# Reading an Antibody Interface on a DnaA N-Terminal Domain

The surface this binder covers is mostly helical, with one short loop. Aromatic side chains form greasy patches on it, and acidic and basic residues sit close around them. It belongs to a DnaA N-terminal domain-containing protein from Calidifontibacillus erzurumensis, and the binder is an antibody Fv, a paired heavy-chain and light-chain variable domain. Structures and effects here are computed, the effects from scoring of the modelled interface, and none is measured by experiment. Whether any of these designs really binds is unknown.

Target sequence: MEKTNAKKAGTCVLYSIQKGAIDSKELQQLWTKVQNHLENQLSKQSYETWVKPTELLEINHFKRETIIAVPNEFAQDWLQSRYTKIFKEALYNVTNCCFRVIFVERKEAES

Starting design, heavy chain then light chain: VH: EVQLVQSGAEVKKPGESLKISCKGSGYTSTRQVTGWVRQMPGKGLEWMGIIYLGNGDARYSPSFQGQVTISADKSISTAYLQWSSLKASDTAMYYCAREELKPEDQQFWGQGTLVTVSS VL: DIQMTQSPSSLSASVGDRVTITCRASQSIFDLLNWYQQKPGKAPKLLIYAAKKLASGVPSRFSGSGSGTDFTLTISSLQPEDFATYYCQQEVGLPPTFGQGTKVEVK

Co-folded model of the target and the binder:
């Protein structure tokens, strides 16, 4: 597996992402790279408010989709309105592939 | 047509409380944000904070954190800006601005509320 | 905070002039930059959003350009109703800060 080859081929970083059933550690490692990219481009406050709380739930190369968990409905709407392009560009930088970004509210706090 | 109507001008003394309002009319969803903007006499625009109507989540500029309270009543499509103890330096025009966070790139502004605080 | 610096602070112009106002951000704000017009005693009016997109009902003589840190509002042929103060605003960060304003006055 060679990370450097993903940058040269004009092709997605396919090895880990394509399987769709990658383990949660690999998803977390990918998302950390995306978040680090955004941390370098945003103010600390913006990063901590809008990016740091996010989690990558699913990445699907064939559908060109990512599903990103956010803490509440406000974050969902705000990121959809303001940050869709920003997240798409960060994903492209890390994976060399264009994805739709889908923000979903994390429901774990409903009890 | 969506319109925002703010409560009327206020003349107050230092130490008094105040709550001003920004009411939307027309068909609106709760998936929207309302921001409050201060303009001191002869000065520029300052963002104070924003509230999401759907769940009442308010976020403040650091300069205004702890200085004002932003709240909403989604049942009447109204946002509020509130002081517990006014200061003379709170004398300003206060605007509300509302944006629906659907894929509609429209902003609506209230007419402004002039707040005068003098002893 | 992301600092927004407008230039010039004021300018004098005649009807028909081409007017250019610049706005510089202290760090990249991508294309999340708005331009507003404000006349005395009135609420601000959105002119341009996403750096380049014209808001509904805004005349085509207004245009925006730029990305990253450097942005420009252009009025191609100034009209009598365009004498006003203009503000830029970034929407990347909290707070979504405004520039200090540029007053366009009759010459």
């Amino acid at each position: 597996m060679e990370k450097t080859n993903a940058k040269k081929a004009g092709t997605c970083v396919l090895y880990s992402i394509q399987k769709g059933a990658i383990d949660s550690k690999e998803l977390q490692q990918l998302w950390t790279k995306v978040q680090n990219h955004l941390e370098n481009q945003l103010s600390k406050q913006s990063y901590e408010t809008w990016v740091k709380p996010t989690e990558l739930l699913e990445i699907n190369h064939f559908k060109r989709e990512t599903i990103i968990a956010v803490p509440n409905e406000f974050a969902q709407d705000w990121l959809q309105s303001r940050y869709t392009k920003i997240f798409k560009e960060a994903l492209y930088n890390v994976t060399n592939c264009c994805f739709r970004v889908i923000f979903v509210e994390r429901k774990e706090a409903e009890s | 047509e969506v319109q925002l109507v703010q409560s009327g001008a206020e003349v107050k003394k230092p130490g008094e409380s105040l709550k001003i309002s920004c009411k939307g009319s027309g068909y609106t969803s709760t998936r929207q944000v309302t921001g409050w903007v201060r303009q001191m006499p002869g000065k520029g625009l300052e963002w104070m904070g924003i509230i999401y109507l759907g769940n009442g989540d308010a976020r403040y500029s650091p300069s205004f954190q702890g200085q004002v309270t932003i709240s909403a009543d989604k049942s009447i499509s109204t946002a509020y800006l509130q002081w517990s103890s006014l200061k003379a330096s709170d004398t300003a025009m206060y605007y509300c601005a509302r944006e629906e966070l659907k894929p509609e790139d429209q902003q609506f502004w209230g007419q402004g509320t002039l707040v005068t605080v003098s002893s | 905070d992301i600092q927004m610096t407008q230039s010039p602070s004021s300018l004098s112009a005649s009807v028909g002039d081409r007017v250019t106002i610049t706005c510089r951000a202290s760090q990249s704000i991508f294309d999340l930059l708005n331009w507003y017009q404000q006349k005395p005693g009135k609420a601000p009016k959105l002119l341009i959003y996403a750096a380049k997109k014209l808001a509904s009902g805004v005349p085509s003589r207004f245009s925006g350009s730029g990305s990253g840190t450097d942005f420009t509002l252009t009025i191609s042929s100034l009209q009598p109703e365009d004498f006003a103060t203009y503000y830029c605003q970034q929407e990347v960060g909290l707070p979504p800060t405004f520039g200090q304003g540029t007053k366009v006055e009759v010459k």

Antibody residues are numbered sequentially along each chain. In the starting model, heavy-chain Arg31 and Tyr52 engage the target's Glu73 and Asp77, while heavy-chain Val33, Ile50, Asp57 and Leu101 pack around the target's Phe74, Trp78 and Asp77. Heavy-chain Glu99 and light-chain Glu91 form salt bridges with the target's Arg82, and light-chain Asp31 forms one with its Lys85. Light-chain Phe30 and Leu94 cover the target's Leu42 and Trp50. This design is the first baseline.

## 1. Heavy-chain Ile50Val / light-chain Asp31Gly

What happens when a CDR-H2 side chain is trimmed and a CDR-L1 acid is removed? Predicted binding is far weaker, and the baseline stays. In the baseline, Ile50 packs on the target's Trp78 and Asp31 pairs with the target's Lys85. The variant has no reliably modelled pose, so its new contacts cannot be read. Glycine has no charge to offer Lys85, which may contribute, but the two substitutions are not separated.

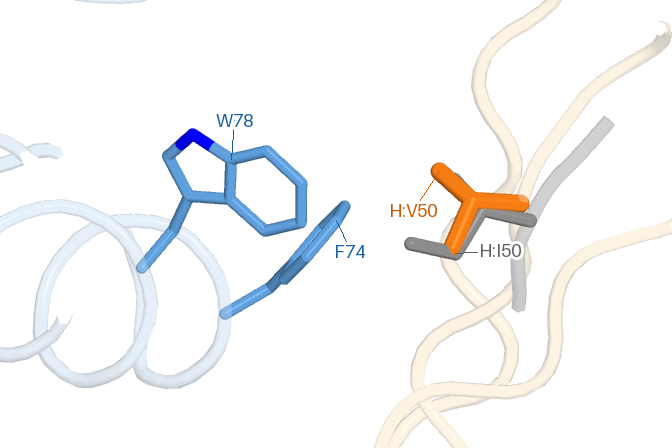
Heavy-chain Ile50Val near the target's Phe74 and Trp78, with the old side chain gray, the new one orange and target residues blue. Dashes in these pictures mark polar contacts in a single prediction; a bond that most other predictions lack is treated as absent in the text.

## 2. Heavy-chain Asp57Gln / light-chain Val92Gln / light-chain Leu94Thr

Can polar, uncharged side chains serve at one CDR-H2 and two CDR-L3 positions? The variant is expected to be a far weaker binder, so the baseline is kept. Asp57 packs on the target's Phe74, Val92 makes a backbone hydrogen bond to Tyr83, and Leu94 packs on Trp50. The model does not settle on a trustworthy arrangement for the replacements. Threonine is smaller and more polar than leucine, plausibly a poorer partner for Trp50, though the drop belongs to the trio.

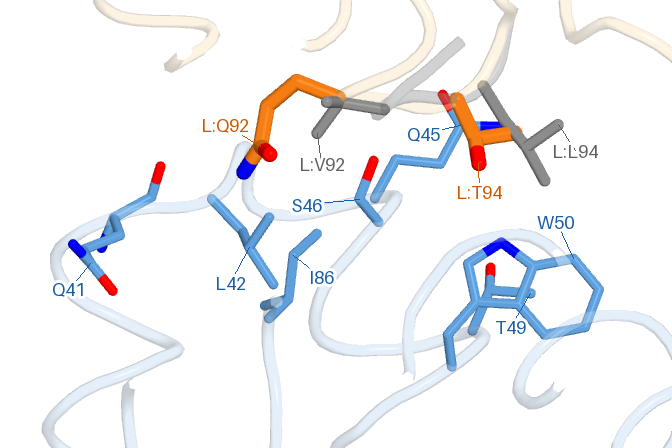
Light-chain Val92Gln and Leu94Thr laid onto the earlier design's pose, near the target's Gln45, Ser46 and Trp50.

## 3. Heavy-chain Asp57His / heavy-chain Glu99Asn / light-chain Leu32Glu

What if charge is removed from CDR-H2 and CDR-H3 but added to CDR-L1? This variant is predicted to bind far more weakly, and the baseline is unchanged. Before the substitutions, Asp57 packs on the target's Phe74, Glu99 forms a salt bridge with Arg82, and Leu32 packs on that same arginine. Afterward, no dependable pose emerges. Asparagine cannot replace the charge of Glu99, a likely cost opposite Arg82, but the shares of the three remain unknown.

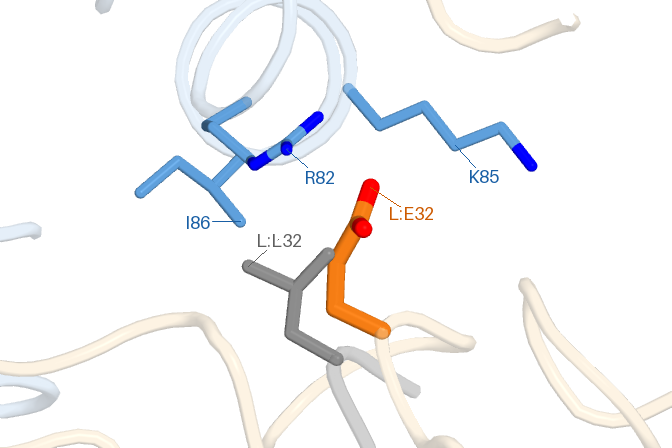
Light-chain Leu32Glu near the target's Arg82, Lys85 and Ile86.

## 4. Heavy-chain Arg31Glu / heavy-chain Tyr52Trp / light-chain Leu94Val

How does the interface respond to a charge reversal in CDR-H1, a larger aromatic in CDR-H2 and a shorter side chain in CDR-L3? Predicted binding is far weaker; the baseline holds. Arg31 forms salt bridges with the target's Glu73 and Asp77, Tyr52 packs on and hydrogen-bonds to the same pair, and Leu94 packs on Trp50. The variant's placement is too uncertain to show what replaces these contacts. Glutamate would bring negative charge toward two acids, a probable source of repulsion, although the other substitutions may also matter.

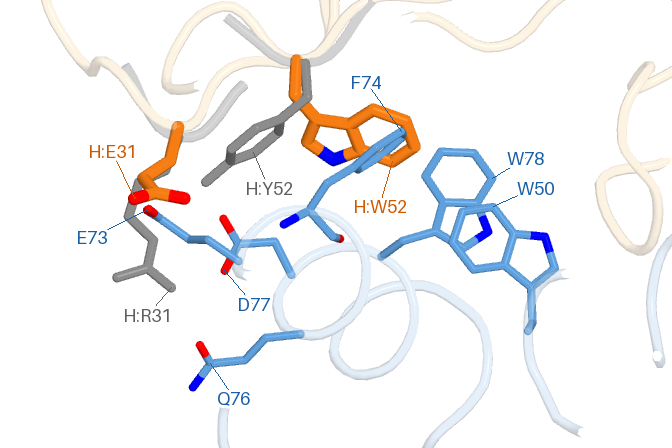
Heavy-chain Arg31Glu and Tyr52Trp laid onto the earlier design's pose, near the target's Glu73, Phe74 and Asp77.

## 5. Heavy-chain Asp57Ala / light-chain Leu94Ser / light-chain Pro95Tyr

Can two side chains shrink, in CDR-H2 and CDR-L3, while a neighboring proline becomes tyrosine? The variant is predicted to bind far more weakly, and the baseline stays in place. Asp57 packs on the target's Phe74, Leu94 on Trp50, and Pro95 only grazes Gln45. With these residues replaced, the complex cannot be modelled with confidence. Serine offers little nonpolar surface to Trp50, which may hurt, but nothing here isolates it from the other two changes.

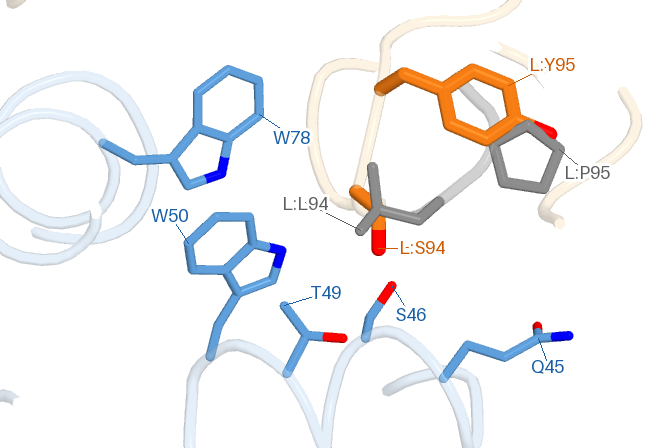
Light-chain Leu94Ser and Pro95Tyr near the target's Gln45, Trp50 and Trp78.

## 6. Heavy-chain Ile50Val / heavy-chain Tyr52Phe / heavy-chain Leu101Tyr

What follows from a smaller aliphatic and a lost hydroxyl in CDR-H2, plus a new aromatic in CDR-H3? It is expected to be a far weaker binder, so nothing is carried forward. Ile50 packs on the target's Trp78, Tyr52 hydrogen-bonds to Glu73 and Asp77, and Leu101 packs on Asp77 and Trp78. The new contacts are unresolved. Phenylalanine lacks the hydroxyl that lets tyrosine hydrogen-bond through its side chain, one possible loss among three substitutions.

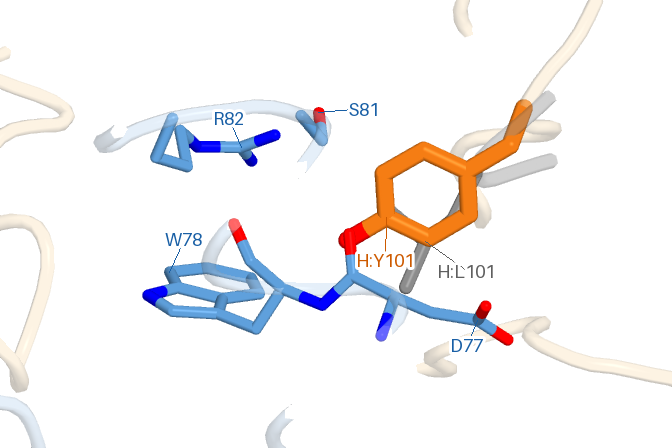
Heavy-chain Leu101Tyr laid onto the earlier design's pose, near the target's Asp77, Trp78 and Arg82.

## 7. Light-chain Glu91Trp / light-chain Leu94Ile

Can CDR-L3 exchange an acid for a large aromatic while leucine becomes its isomer isoleucine? This variant is predicted to bind more tightly, and both substitutions enter the baseline. Glu91's salt bridge with the target's Arg82 disappears, but Trp91 packs on Arg82 and Trp78. Leu94 packs on Trp50; Ile94 keeps that contact, adds Trp78, and makes a backbone hydrogen bond to Gln45. The added nonpolar contact may compensate for the lost charge pair, with credit shared between the two.

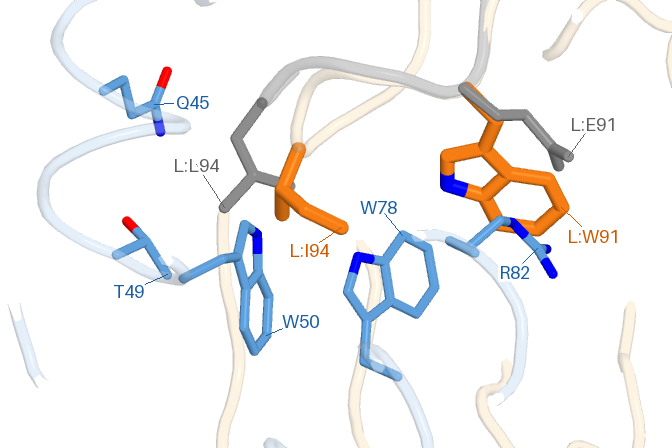
Light-chain Glu91Trp and Leu94Ile near the target's Trp50, Trp78 and Arg82.

## 8. Heavy-chain Val33Phe / heavy-chain Lys102Gly

Does a larger, aromatic CDR-H1 residue help when a CDR-H3 lysine also becomes glycine? Predicted binding is weaker, and the baseline does not move. Val33 packs on the target's Phe74 and Trp78; Phe33 keeps both and reaches Asp77. Residue 102 has no steady target contact in either form. Elsewhere, heavy-chain Arg59 gains packing on Phe74, while Arg31 loses packing on Glu73 and Leu101 loses packing on Trp78. These mixed changes do not clearly explain the decline.

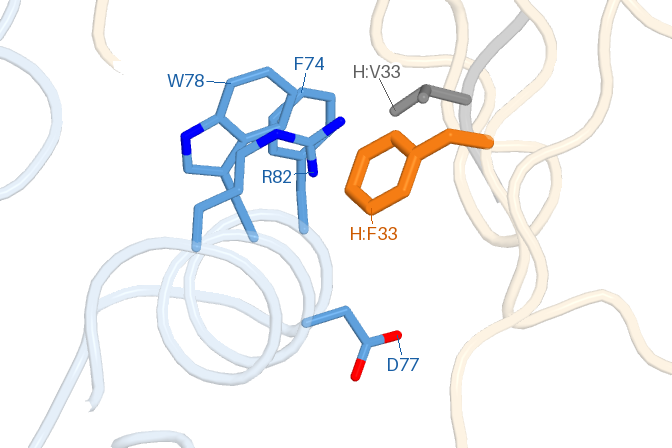
Heavy-chain Val33Phe near the target's Phe74, Asp77 and Trp78.

## 9. Heavy-chain Asp57Ile / light-chain Leu32Asp

What if CDR-H2 loses an acid and CDR-L1 gains one? The variant is predicted to bind far more weakly, leaving the baseline as it was. Asp57 packs on the target's Phe74 and Leu32 on Arg82, but the model gives no firm position for their replacements. An acid near Arg82 might look attractive by charge alone, so the contacts leave this result unexplained.

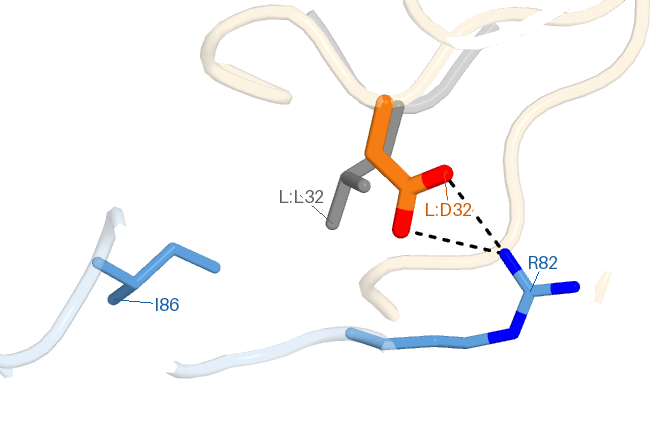
Light-chain Leu32Asp near the target's Arg82 and Ile86.

## 10. Heavy-chain Val33Phe / light-chain Val92Ile / light-chain Gly93Asp

How does phenylalanine in CDR-H1 fare alongside a larger aliphatic and a new acid in CDR-L3? Predicted binding is stronger, and all three substitutions join the baseline. Phe33 again packs on the target's Phe74, Asp77 and Trp78. Ile92 retains the backbone hydrogen bond to Tyr83 and adds packing on Tyr83 and Ile86. Gly93 only brushes Ser46, whereas Asp93 packs on it and hydrogen-bonds to Ser46 and Trp50.

The heavy chain shows the same losses at Arg31 and Leu101 as in the previous Phe33 variant. The extra light-chain contacts may therefore tip the balance, but that earlier variant also carried Lys102Gly, so the comparison is not clean.

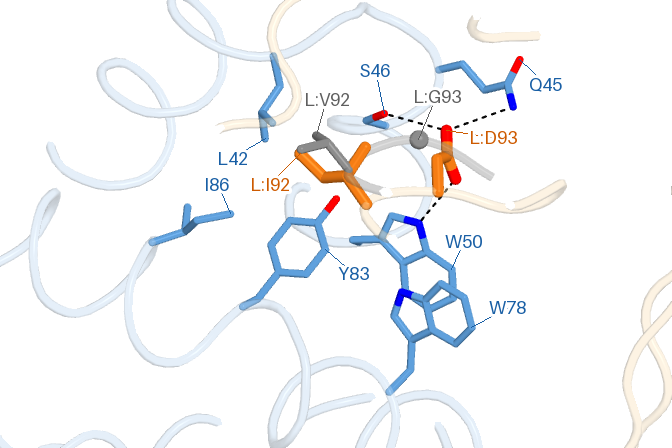
Light-chain Val92Ile and Gly93Asp near the target's Ser46, Trp50, Tyr83 and Ile86.

## 11. Heavy-chain Phe33Lys / light-chain Ile92Val

Can the CDR-H1 aromatic become a base while CDR-L3 returns to valine? This is expected to be a far weaker binder, so Phe33 and Ile92 remain. Phe33's packing on the target's Phe74, Asp77 and Trp78 gives way to a lysine close to Arg82. Val92 keeps the backbone hydrogen bond and packing at Tyr83 but loses Ile86. Repulsion between Lys33 and Arg82 is a likely contributor, although the pair is tested together.

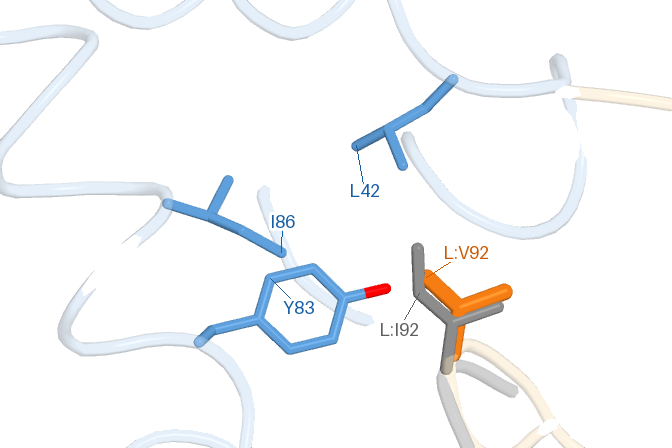
Light-chain Ile92Val near the target's Leu42, Tyr83 and Ile86.

## 12. Heavy-chain Phe33Ile / heavy-chain Tyr52Asn / light-chain Phe30Leu

Are three aromatic rings, in CDR-H1, CDR-H2 and CDR-L1, replaceable by smaller side chains? Predicted binding is far weaker, and the baseline keeps all three rings. Ile33 and Asn52 merely skim target residues that Phe33 and Tyr52 pack against, including Phe74 and Asp77. Leu30 still packs on the target's Ile86 but loses Gln41 and Leu42. The reduced aromatic surface probably matters, though no one ring can be singled out.

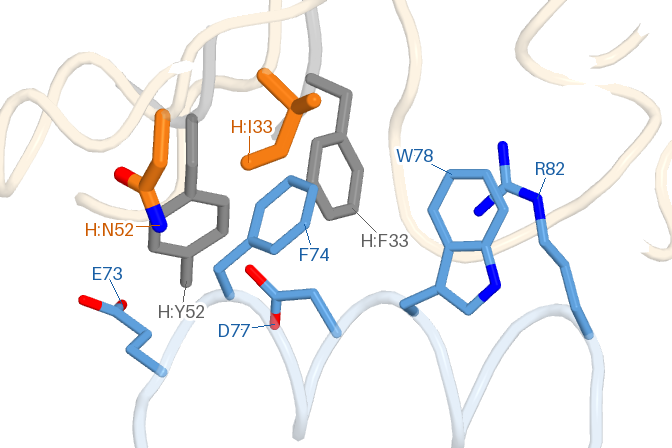
Heavy-chain Phe33Ile and Tyr52Asn near the target's Glu73, Phe74, Asp77 and Trp78.

## 13. Light-chain Trp91Val / light-chain Pro96Leu

Can CDR-L3 give up its tryptophan while a nearby proline becomes leucine? The variant is predicted to bind more tightly, and both substitutions are carried forward. Trp91 packs on the target's Arg82 and makes a backbone hydrogen bond to it; Val91 keeps only the hydrogen bond. Pro96 has no steady target contact, whereas Leu96 packs on Trp78. Light-chain Ile94 loses packing on Trp50 and Phe74. New nonpolar contact from Leu96 may offset these losses, but its effect is not isolated.

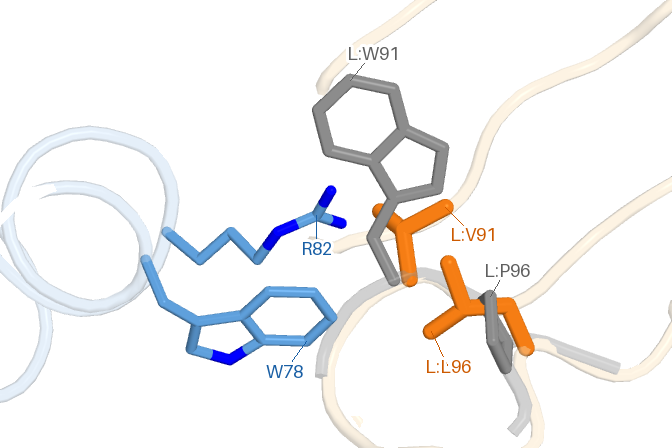
Light-chain Trp91Val and Pro96Leu near the target's Trp78 and Arg82.

## 14. Light-chain Ile92Thr / light-chain Asp93Asn / light-chain Leu96Phe

What if CDR-L3 becomes more polar at one position, loses a charge at the next and gains a ring at a third? It is predicted to bind far more weakly, so the baseline stands. Thr92 keeps the backbone hydrogen bond to the target's Tyr83 but not the packing. Asn93 gains hydrogen bonds to Ser43, retains Ser46 and loses Trp50. Phe96 still packs on Trp78, while Ile94 no longer does. With so many contacts kept or gained, the listed changes do not account for the size of the drop.

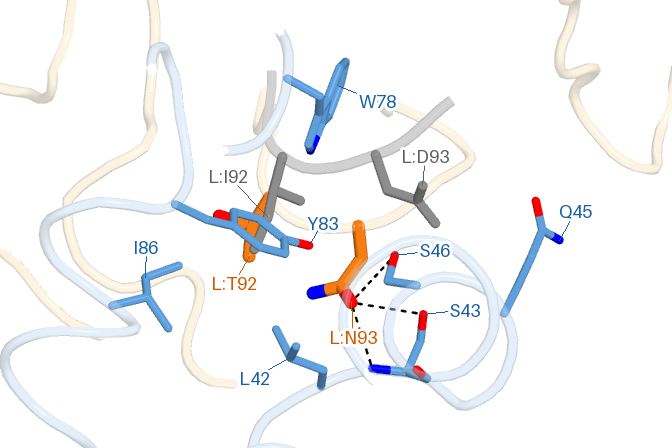
Light-chain Ile92Thr and Asp93Asn near the target's Ser43, Ser46, Tyr83 and Ile86.

## 15. Heavy-chain Gln32Thr / heavy-chain Glu104Pro / light-chain Pro95Asn

Do substitutions in CDR-H1, CDR-H3 and CDR-L3 matter where the side chains make no steady target contact? Predicted binding is essentially unchanged, and the baseline is retained. None of the three gains a lasting contact. Nearby, heavy-chain Arg31 gains a salt bridge with the target's Glu73 and a hydrogen bond to Gln76, while light-chain Asp93 loses packing on Ser46 and its hydrogen bond to Trp50. These gains and losses may roughly cancel.

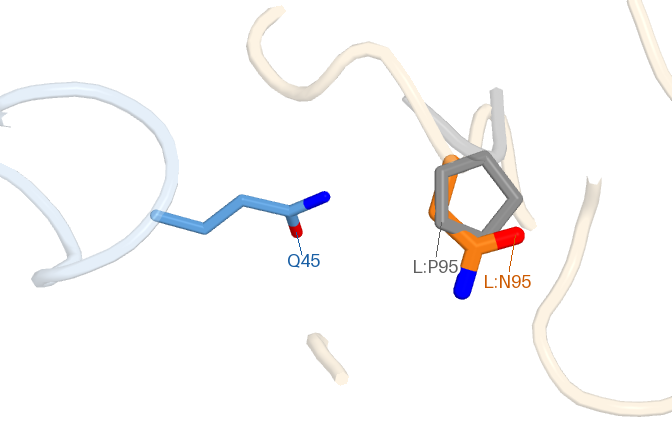
Light-chain Pro95Asn near the target's Gln45.

## The design that emerges

The overall best is the baseline set by light-chain Trp91Val/Pro96Leu. Against the start, it carries heavy-chain Val33Phe and light-chain Glu91Val, Val92Ile, Gly93Asp, Leu94Ile and Pro96Leu. It is predicted to bind far more tightly than the starting design, with a confidently modelled interface.

Final design, heavy chain then light chain: VH: EVQLVQSGAEVKKPGESLKISCKGSGYTSTRQFTGWVRQMPGKGLEWMGIIYLGNGDARYSPSFQGQVTISADKSISTAYLQWSSLKASDTAMYYCAREELKPEDQQFWGQGTLVTVSS VL: DIQMTQSPSSLSASVGDRVTITCRASQSIFDLLNWYQQKPGKAPKLLIYAAKKLASGVPSRFSGSGSGTDFTLTISSLQPEDFATYYCQQVIDIPLTFGQGTKVEVK

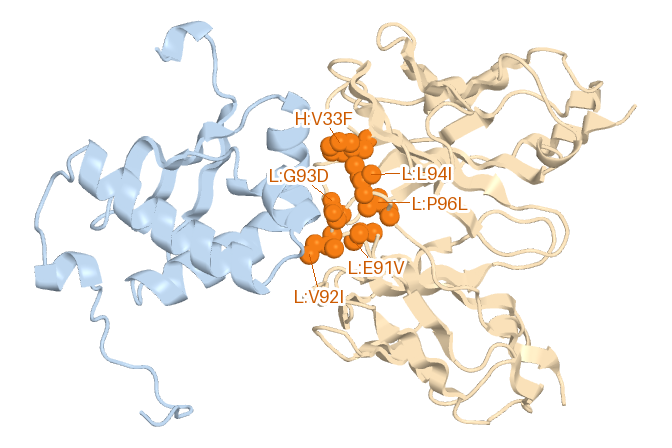
The whole final complex, with the target pale blue, the binder pale orange and side chains that differ from the start shown as orange spheres.

## What this target wants from a binder

The predictions favor a heavy chain that surrounds the target's Phe74 with Phe33, Ile50, Tyr52, Asp57 and Arg59. Aromatic residues look suitable at 33 and 52, but Phe33 falls short in one combination and succeeds in another. At 57, every replacement tried accompanies a large predicted loss, always with other substitutions, so keeping aspartate is the cautious choice. Charge should complement the target: a base at heavy-chain 31 for Glu73 and Asp77, and acids at heavy-chain 99 and light-chain 31 for Arg82 and Lys85.

On the light chain, the predictions favor Phe30 and Leu32, isoleucine at 92 and 94, aspartate at 93 and leucine at 96. Position 91 is more permissive: its backbone can hold Arg82 without an acidic or aromatic side chain. The main things to avoid are an acid at heavy-chain 31, a base at heavy-chain 33, and small or polar replacements at light-chain 94. Because nearly all this evidence comes from combined substitutions, these are preferences to test one at a time.